# Nanobody design against an Actinomycetes NIPSNAP domain-containing protein

Target, a NIPSNAP domain-containing protein from Actinomycetes: MYQLRFYTLRTAEALQDYATVHWPRHIPSLRAFGVTTHGIWTDHDADTHRLVALIAYPDGADPGEVTAAYMASPEFAADMRGFDIGNIVDVEEVLLDPAALSPLS

Starting nanobody, numbered sequentially along its chain: QVQLQESGGGLVQAGGSLRLSCAASGTISKYAIMGWYRQAPGKEREFVATILDAGNINYADSVKGRFTISRDNAKNTVYLQMNSLKPEDTAVYYCAVIGLFGSGGTYWGQGTQVTVSS

Predicted structure:
């Protein structure tokens, strides 16, 4: 099961920091919880201050339980260290099922 | 599902104080960000203050030193103490809970009006 995640940041500096420092930390930490990161992008429209991530949960896993476990972990606390949390102004999530011939299945 | 209920808004003279409260129904992760945003007529919603825990608090420059955010995790409630209020602080104030992972994204309250008269 895949999920698109959309993060809106207050400033371009916060977007750059989240994309280049903190999301790279999330990647190995998420993998330790069975979550694969397929990509992290910033919106081509620089005025949006938007980061997009595509992740995949383990087969048969409950996304809510897996992310709750990660967020309760010391890894999550370390991954967010030094980030000004007030710069995250919105988060959207979309759970996805692969189409029949999708290259990611 | 999280539902948010703001209270404490009202009319106050410049220099006065108000205390806003926002209670969340349901379970809130201790790692969810809680915060306050405001929207004045004809303007975009703007960040006011956020809190994750006592060591992770952020304020907009326009409210630093005048506003204090706090959080009571046992009550799933966030507070905003607003002192030295100015007419420029007049806005609808929104409570928010921002989940970084697996919480369904951002939840917003319905808003509470704060009006500061000169």
């Amino acid at each position: 099961m895949y999920q698109l995640r959309f993060y809106t940041l207050r400033t371009a500096e916060a977007l750059q920091d989240y994309a280049t420092v903190h999301w790279p930390r999330h990647i190995p930490s998420l993998r330790a919880f069975g979550v694969t990161t397929h990509g992290i992008w910033t919106d081509h429209d620089a005025d949006t201050h938007r980061l997009v991530a595509l992740i995949a949960y383990p087969d048969g896993a409950d996304p809510g339980e897996v992310t709750a476990a990660y967020m309760a972990s010391p890894e999550f606390a370390a991954d967010m260290r030094g980030f000004d949390i007030g710069n995250i102004v919105d988060v959207e999530e979309v759970l996805l099922d692969p189409a029949a011939l999708s290259p990611l299945s | 599902q999280v539902q948010l209920q703001e209270s404490g808004g009202g009319l106050v003279q410049a220099g006065g104080s108000l205390r806003l409260s926002c209670a969340a129904s349901g379970t809130i992760s201790k790692y969810a960000i809680m915060g306050w945003y405001r929207q004045a007529p004809g303007k975009e919603r703007e960040f006011v203050a956020t809190i994750l825990d006592a060591g992770n608090i952020n304020y907009a420059d326009s409210v630093k030193g005048r506003f204090t955010i706090s959080r009571d995790n046992a009550k799933n409630t966030v507070y905003l103490q607003m002192n030295s209020l100015k007419p420029e602080d007049t806005a609808v104030y929104y409570c928010a809970v921002i989940g970084l992972f697996g919480s369904g994204g951002t939840y917003w309250g319905q808003g509470t009006q704060v009006t500061v008269s000169s």

All structures and effects on binding come from prediction, so they are plausible estimates rather than measurements.

## Contacts across the CDRs

In step 1, with Y31F and T106D, the binder's predicted association with the target deteriorates. Originally, Y31 in CDR1 rests against target F76, while T106 in CDR3 hydrogen-bonds to target D90 and the backbone of V91. The variant has no reliable pose. Aspartate may be repelled by D90, but its effect cannot be separated from the loss of the tyrosine hydroxyl. The starting design remains the current lead.

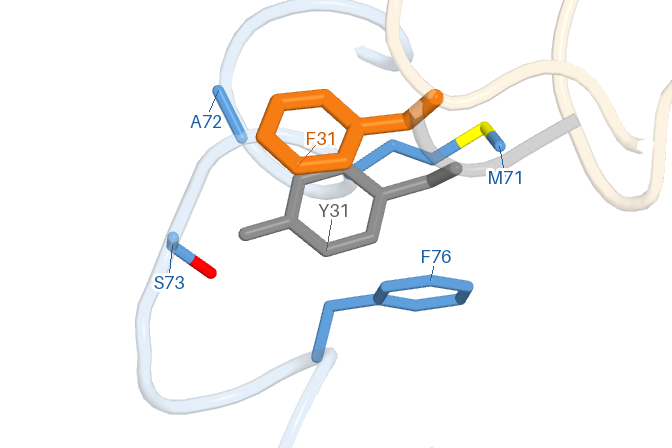
Y31F near target M71, A72 and F76, with the old side chain gray, the new one orange and target residues blue. Only one of the repeated predictions is pictured each time, with dashes for its possible hydrogen bonds; the description keeps to bonds found in a majority of the models.

Step 2 introduces I33L and I98L, and the binder is expected to track the current lead closely. I33 in CDR1 contacts target I85, and I98 in CDR3 contacts target V89 and V91. Leucine preserves size and hydrophobicity, which may explain the similar result, although the variant's placement is uncertain. Neither change is kept.

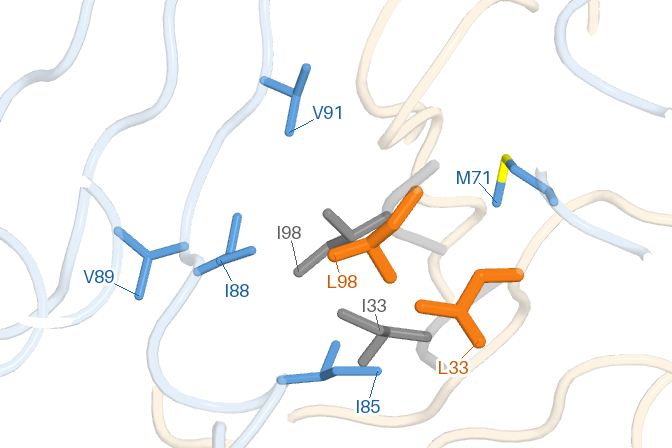
I98L and I33L with target I85, I88, V89 and V91.

Step 3 pairs S29V with N56K, which the model says weakens the interface. S29 in CDR1 only grazes target M71, and N56 in CDR2 has no stable contact. These contacts do not explain the decline, and the variant cannot be placed reliably. Both changes are dropped.

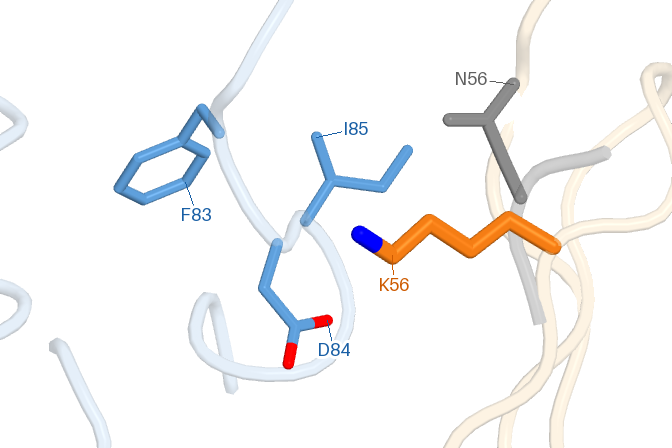
N56K near target F83, D84 and I85.

## CDR2 and the target surface around I85

With L52I in step 4, predicted association holds. L52 in CDR2 lies against target I85, whereas isoleucine only brushes F76 and I85 in a shifted pose. Moving the side-chain branch brings no evident benefit, and L52 stays.

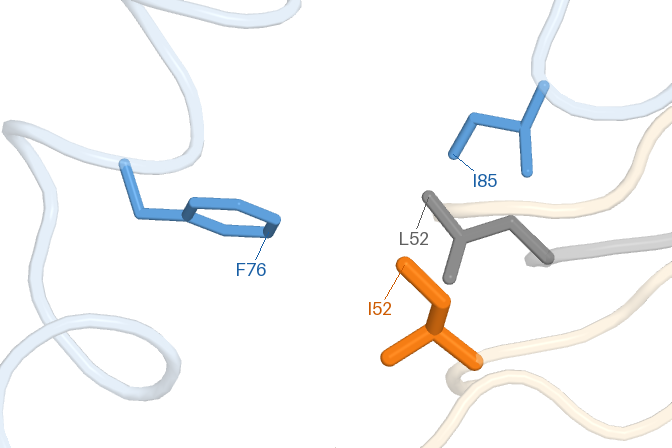
L52I with target F76 and I85.

Carrying K30R and T50P, the step 5 binder is predicted to outbind the current lead by a wide margin. Position 30 in CDR1 has no stable target contact with either side chain. In CDR2, T50 skims target G86, while P50 settles against I85. Proline's nonpolar ring plausibly suits that hydrophobic neighbor, although this step cannot divide the credit. The variant becomes the current lead.

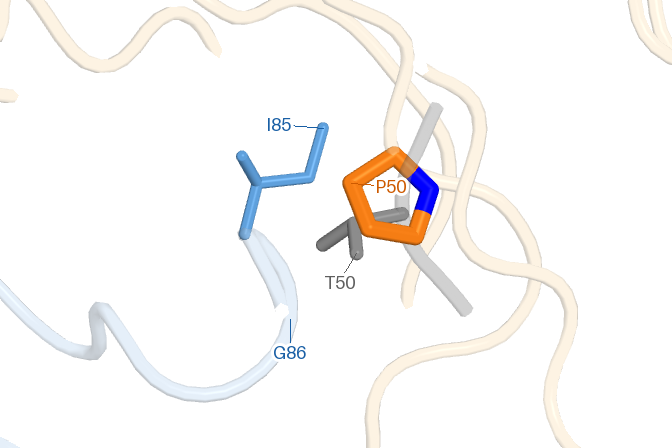
T50P with target I85 and G86.

Step 6 combines the reversion P50T with G102R, and the model indicates a much weaker interface. The current lead has P50 against target I85 and a backbone hydrogen bond from G102 in CDR3 to target E93. The variant has no dependable pose. Removing the proline, crowding the loop with arginine, or both could be responsible. Neither change is retained.

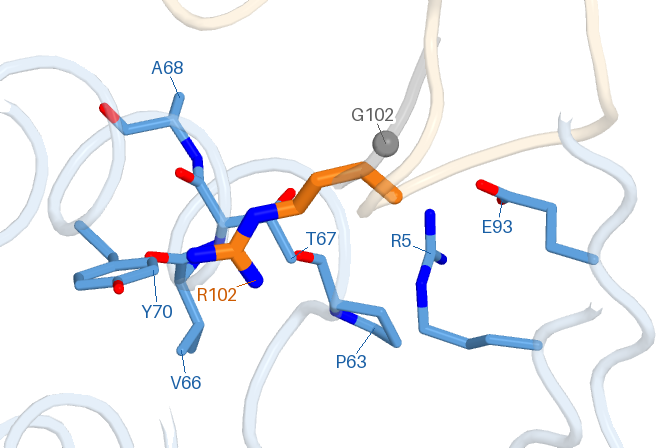
G102R laid onto the earlier pose, near target R5, P63, T67 and E93.

With N58R in step 7, predicted association improves greatly. N58 in CDR2 makes only glancing contact with target D84, I85 and G86. Arginine lies along D84 and I85 and forms a salt bridge with D84. That pairing probably outweighs its proximity to the positive target R10 and the loss of contact between binder L100 and target F76. This design is now the current lead.

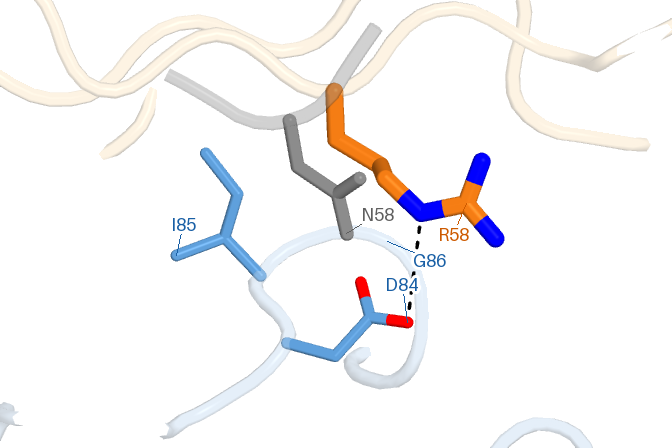
N58R with target D84, I85 and G86.

Step 8 makes P50T alone, and the binder is expected to fall far short of the current lead. Threonine contacts target G86 instead of I85, and binder F47 loses target R10. Elsewhere, binder Y37 gains a hydrogen bond to the target I88 backbone, binder L100 and T106 gain packing on target F76 and D90, and binder R58 is no longer close to R10. None of this compensates. The reversion isolates proline's value, which may reflect its fit against I85 or its backbone rigidity. P50 stays.

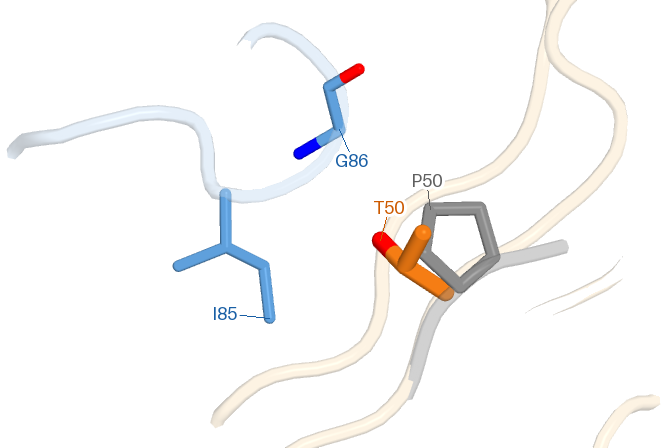
P50T with target I85 and G86.

In step 9, the model says I33L with N56I greatly weakens the interface. Binder I33 rests on target I85 and N56 touches it lightly, but the variant has no reliable placement. I33L was tolerated in step 2, which casts suspicion on N56I, though the background and accompanying change differ. Both are discarded.

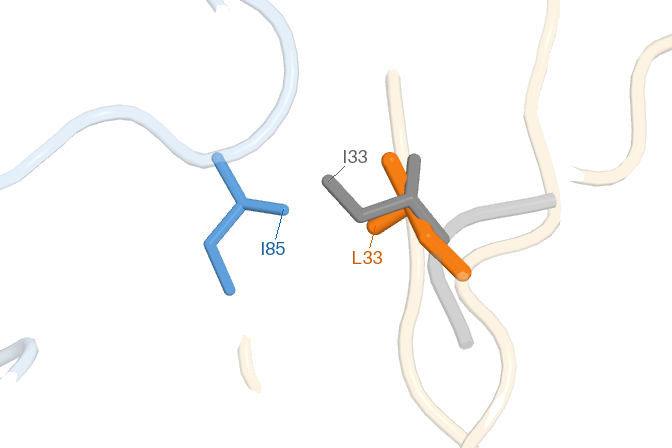
I33L beside target I85.

With Y31L and R58D in step 10, predicted association deteriorates sharply. Binder Y31 by now lies against target M71 and A72, and R58 pairs with target D84. No trustworthy pose emerges for the variant. Leucine removes a broad aromatic face, and aspartate would turn attraction to D84 into repulsion, so either could contribute. The current lead stands.

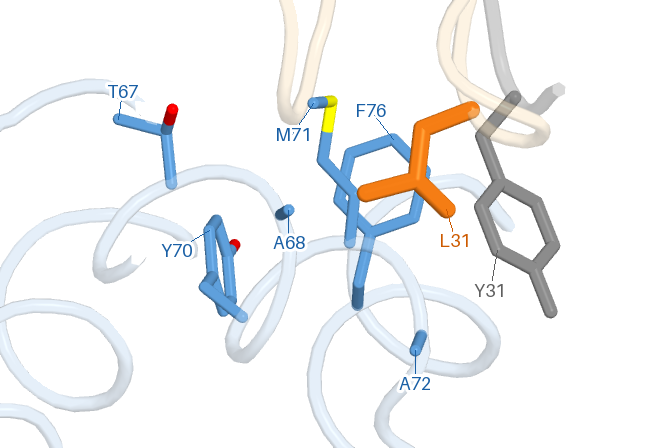
Y31L laid onto the earlier pose, near target M71, A72 and F76.

With N56L and G105L included, the step 11 binder is expected to underperform the current lead substantially. N56 grazes target I85, and G105 in CDR3 hydrogen-bonds through its backbone to target E93. The variant's pose is unresolved. Leucine may restrict the backbone at 105 or fit poorly at 56, and neither change is kept.

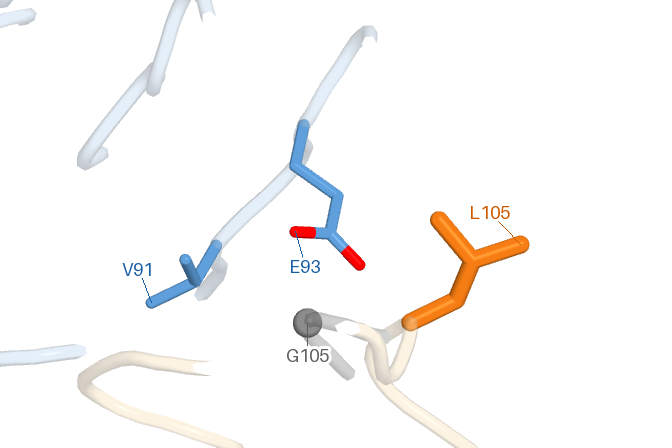
G105L with target V91 and E93.

## CDR3 and the target's strands and helices

Step 12 introduces I98M, which the model says strengthens the interface. In the current lead, I98 contacts target I88 and V91, whereas methionine contacts I88 and V89. Binder G102 also gains backbone hydrogen bonds to target Q3 and R5. A flexible, unbranched side chain may let CDR3 seat better while preserving hydrophobic contact, a benefit not seen with leucine in the step 2 pair. The variant becomes the current lead.

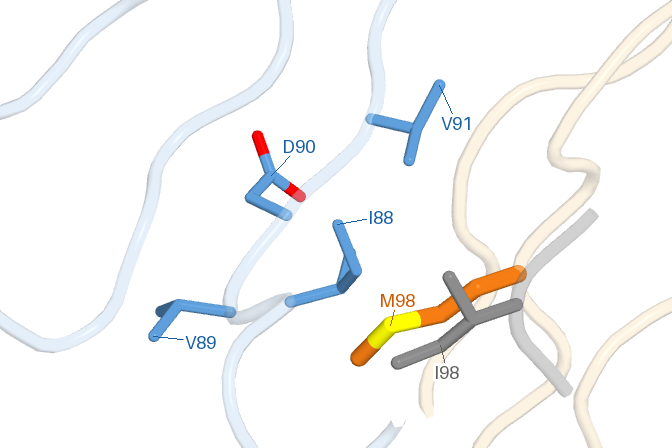
I98M with target I88, V89, D90 and V91.

With G102P in step 13, predicted association falls steeply. The backbone hydrogen bonds to target Q3 and R5 disappear, leaving only slight contact with R5, T67 and E93. Binder F101 also loses target M71. Proline lacks an amide hydrogen and constrains the backbone, so it probably cannot reproduce glycine's fit. G102 stays.

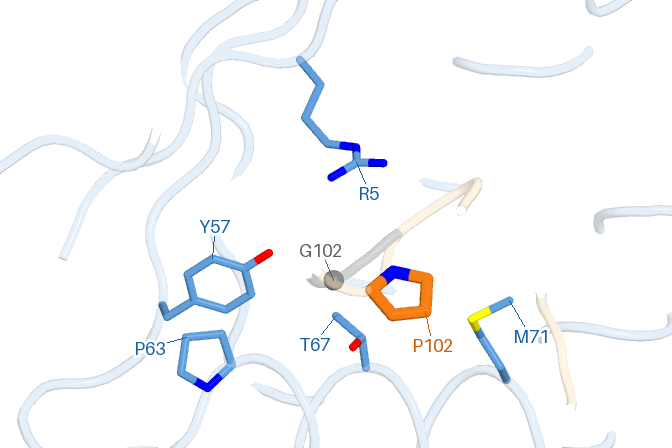
G102P with target R5, Y57, P63, T67 and M71.

Bearing S103D, the step 14 binder is expected to underperform the current lead. S103 in CDR3 lightly touches target Q3, P63, G64 and E93, while aspartate only brushes M71. The added negative charge may be unwelcome near E93, but such faint contacts do not establish a cause. Serine is retained.

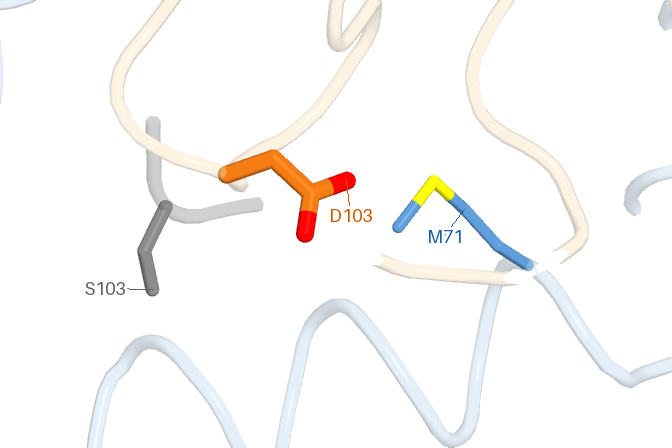
S103D near target M71, with the old binder laid onto the new pose.

In step 15, the model finds that G105P markedly weakens the interface. G105 now has only marginal contact with target V91 and E93, and the variant cannot be placed with confidence. Together with step 11, this suggests that glycine matters for the shape of the loop. The change is dropped.

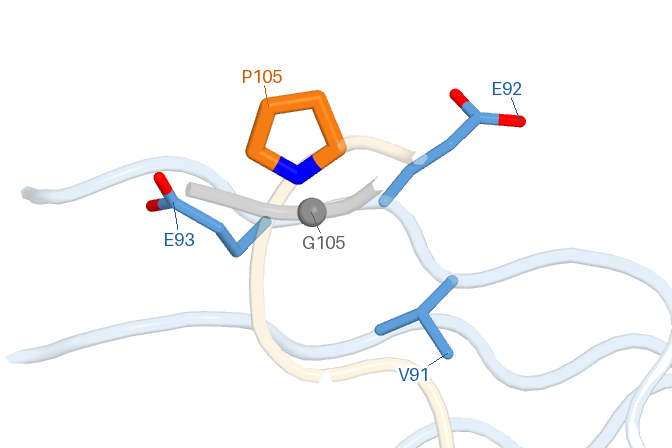
G105P laid onto the earlier pose, beside target V91, E92 and E93.

With G102Q and T106E in step 16, predicted association deteriorates severely. Q102 loses the hydrogen bonds to target Q3 and R5 and merely skims R5, M71 and E93. E106 packs against target D90 and V91 and still hydrogen-bonds to the V91 backbone. However, it loses the backbone-to-backbone pairing and replaces the hydrogen bond to D90 with a like-charge encounter. Binder G99 also loses its bond to target R5, and R58 its packing against target D84. New contacts from binder L100 to target Y7, and from F101 to target R5 and T67, do not make up the deficit. Either change could be responsible, and neither is kept.

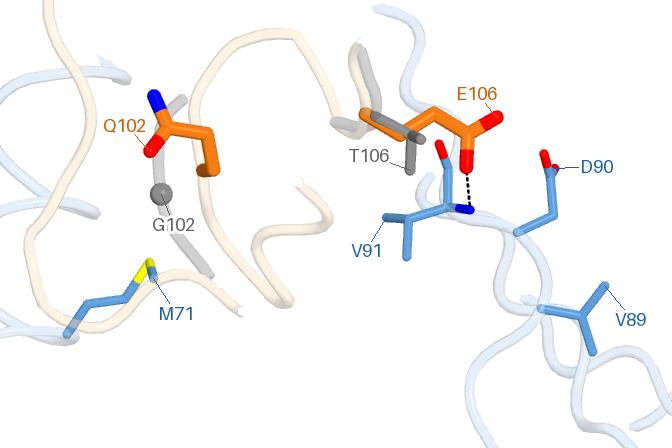
G102Q and T106E with target M71, V89, D90 and V91, the old binder laid onto the new pose.

## The assembled interface

The best design is that of step 12, carrying K30R, T50P, N58R and I98M. It is predicted to bind far better than the starting nanobody, with a confidently modelled interface.

Final sequence: QVQLQESGGGLVQAGGSLRLSCAASGTISRYAIMGWYRQAPGKEREFVAPILDAGNIRYADSVKGRFTISRDNAKNTVYLQMNSLKPEDTAVYYCAVMGLFGSGGTYWGQGTQVTVSS

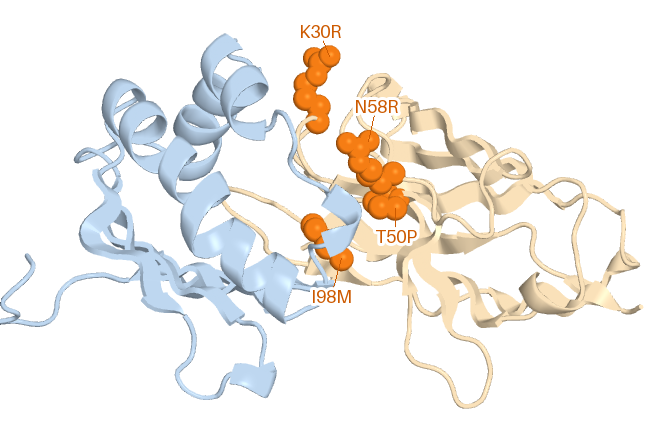
The final complex, with the target pale blue, the binder pale orange and side chains that differ from the start as orange spheres.

## What the target wants from a binder

The predictions favor hydrophobic side chains on a closely fitted CDR3. Binder F101 sits among target W23, H26, L30, T67, Y70, M71 and F76. Binder L100 contacts target M80 and I88 and hydrogen-bonds through its backbone to R5 and Y7. Neither was varied, so their importance is inferred from structure alone. Flexible methionine is preferred at binder position 98, against target I88 and V89.

The backbones of binder G99, G102 and G104 engage target Q3, R5 and E93, while the small, neutral T106 bonds to target D90 and V91. Every variant replacing G102 or G105 is predicted to bind much worse, as proline alone shows at each site, so glycine is the favored choice. Acidic residues at 103 and 106, near target E93 and D90, also appear best avoided, although those at 106 were tested only in pairs.

Around target I85, the predictions favor proline at binder position 50, alongside I33 and N56, and a long, positive arginine at 58 to reach target D84. Binder Y31 covers target M71 and A72, and framework F47 meets target R10 and G86. Threonine at 50 is clearly disfavored. Replacing Y31 or N56, or making position 58 acidic, also looks unpromising, though that evidence comes only from paired changes.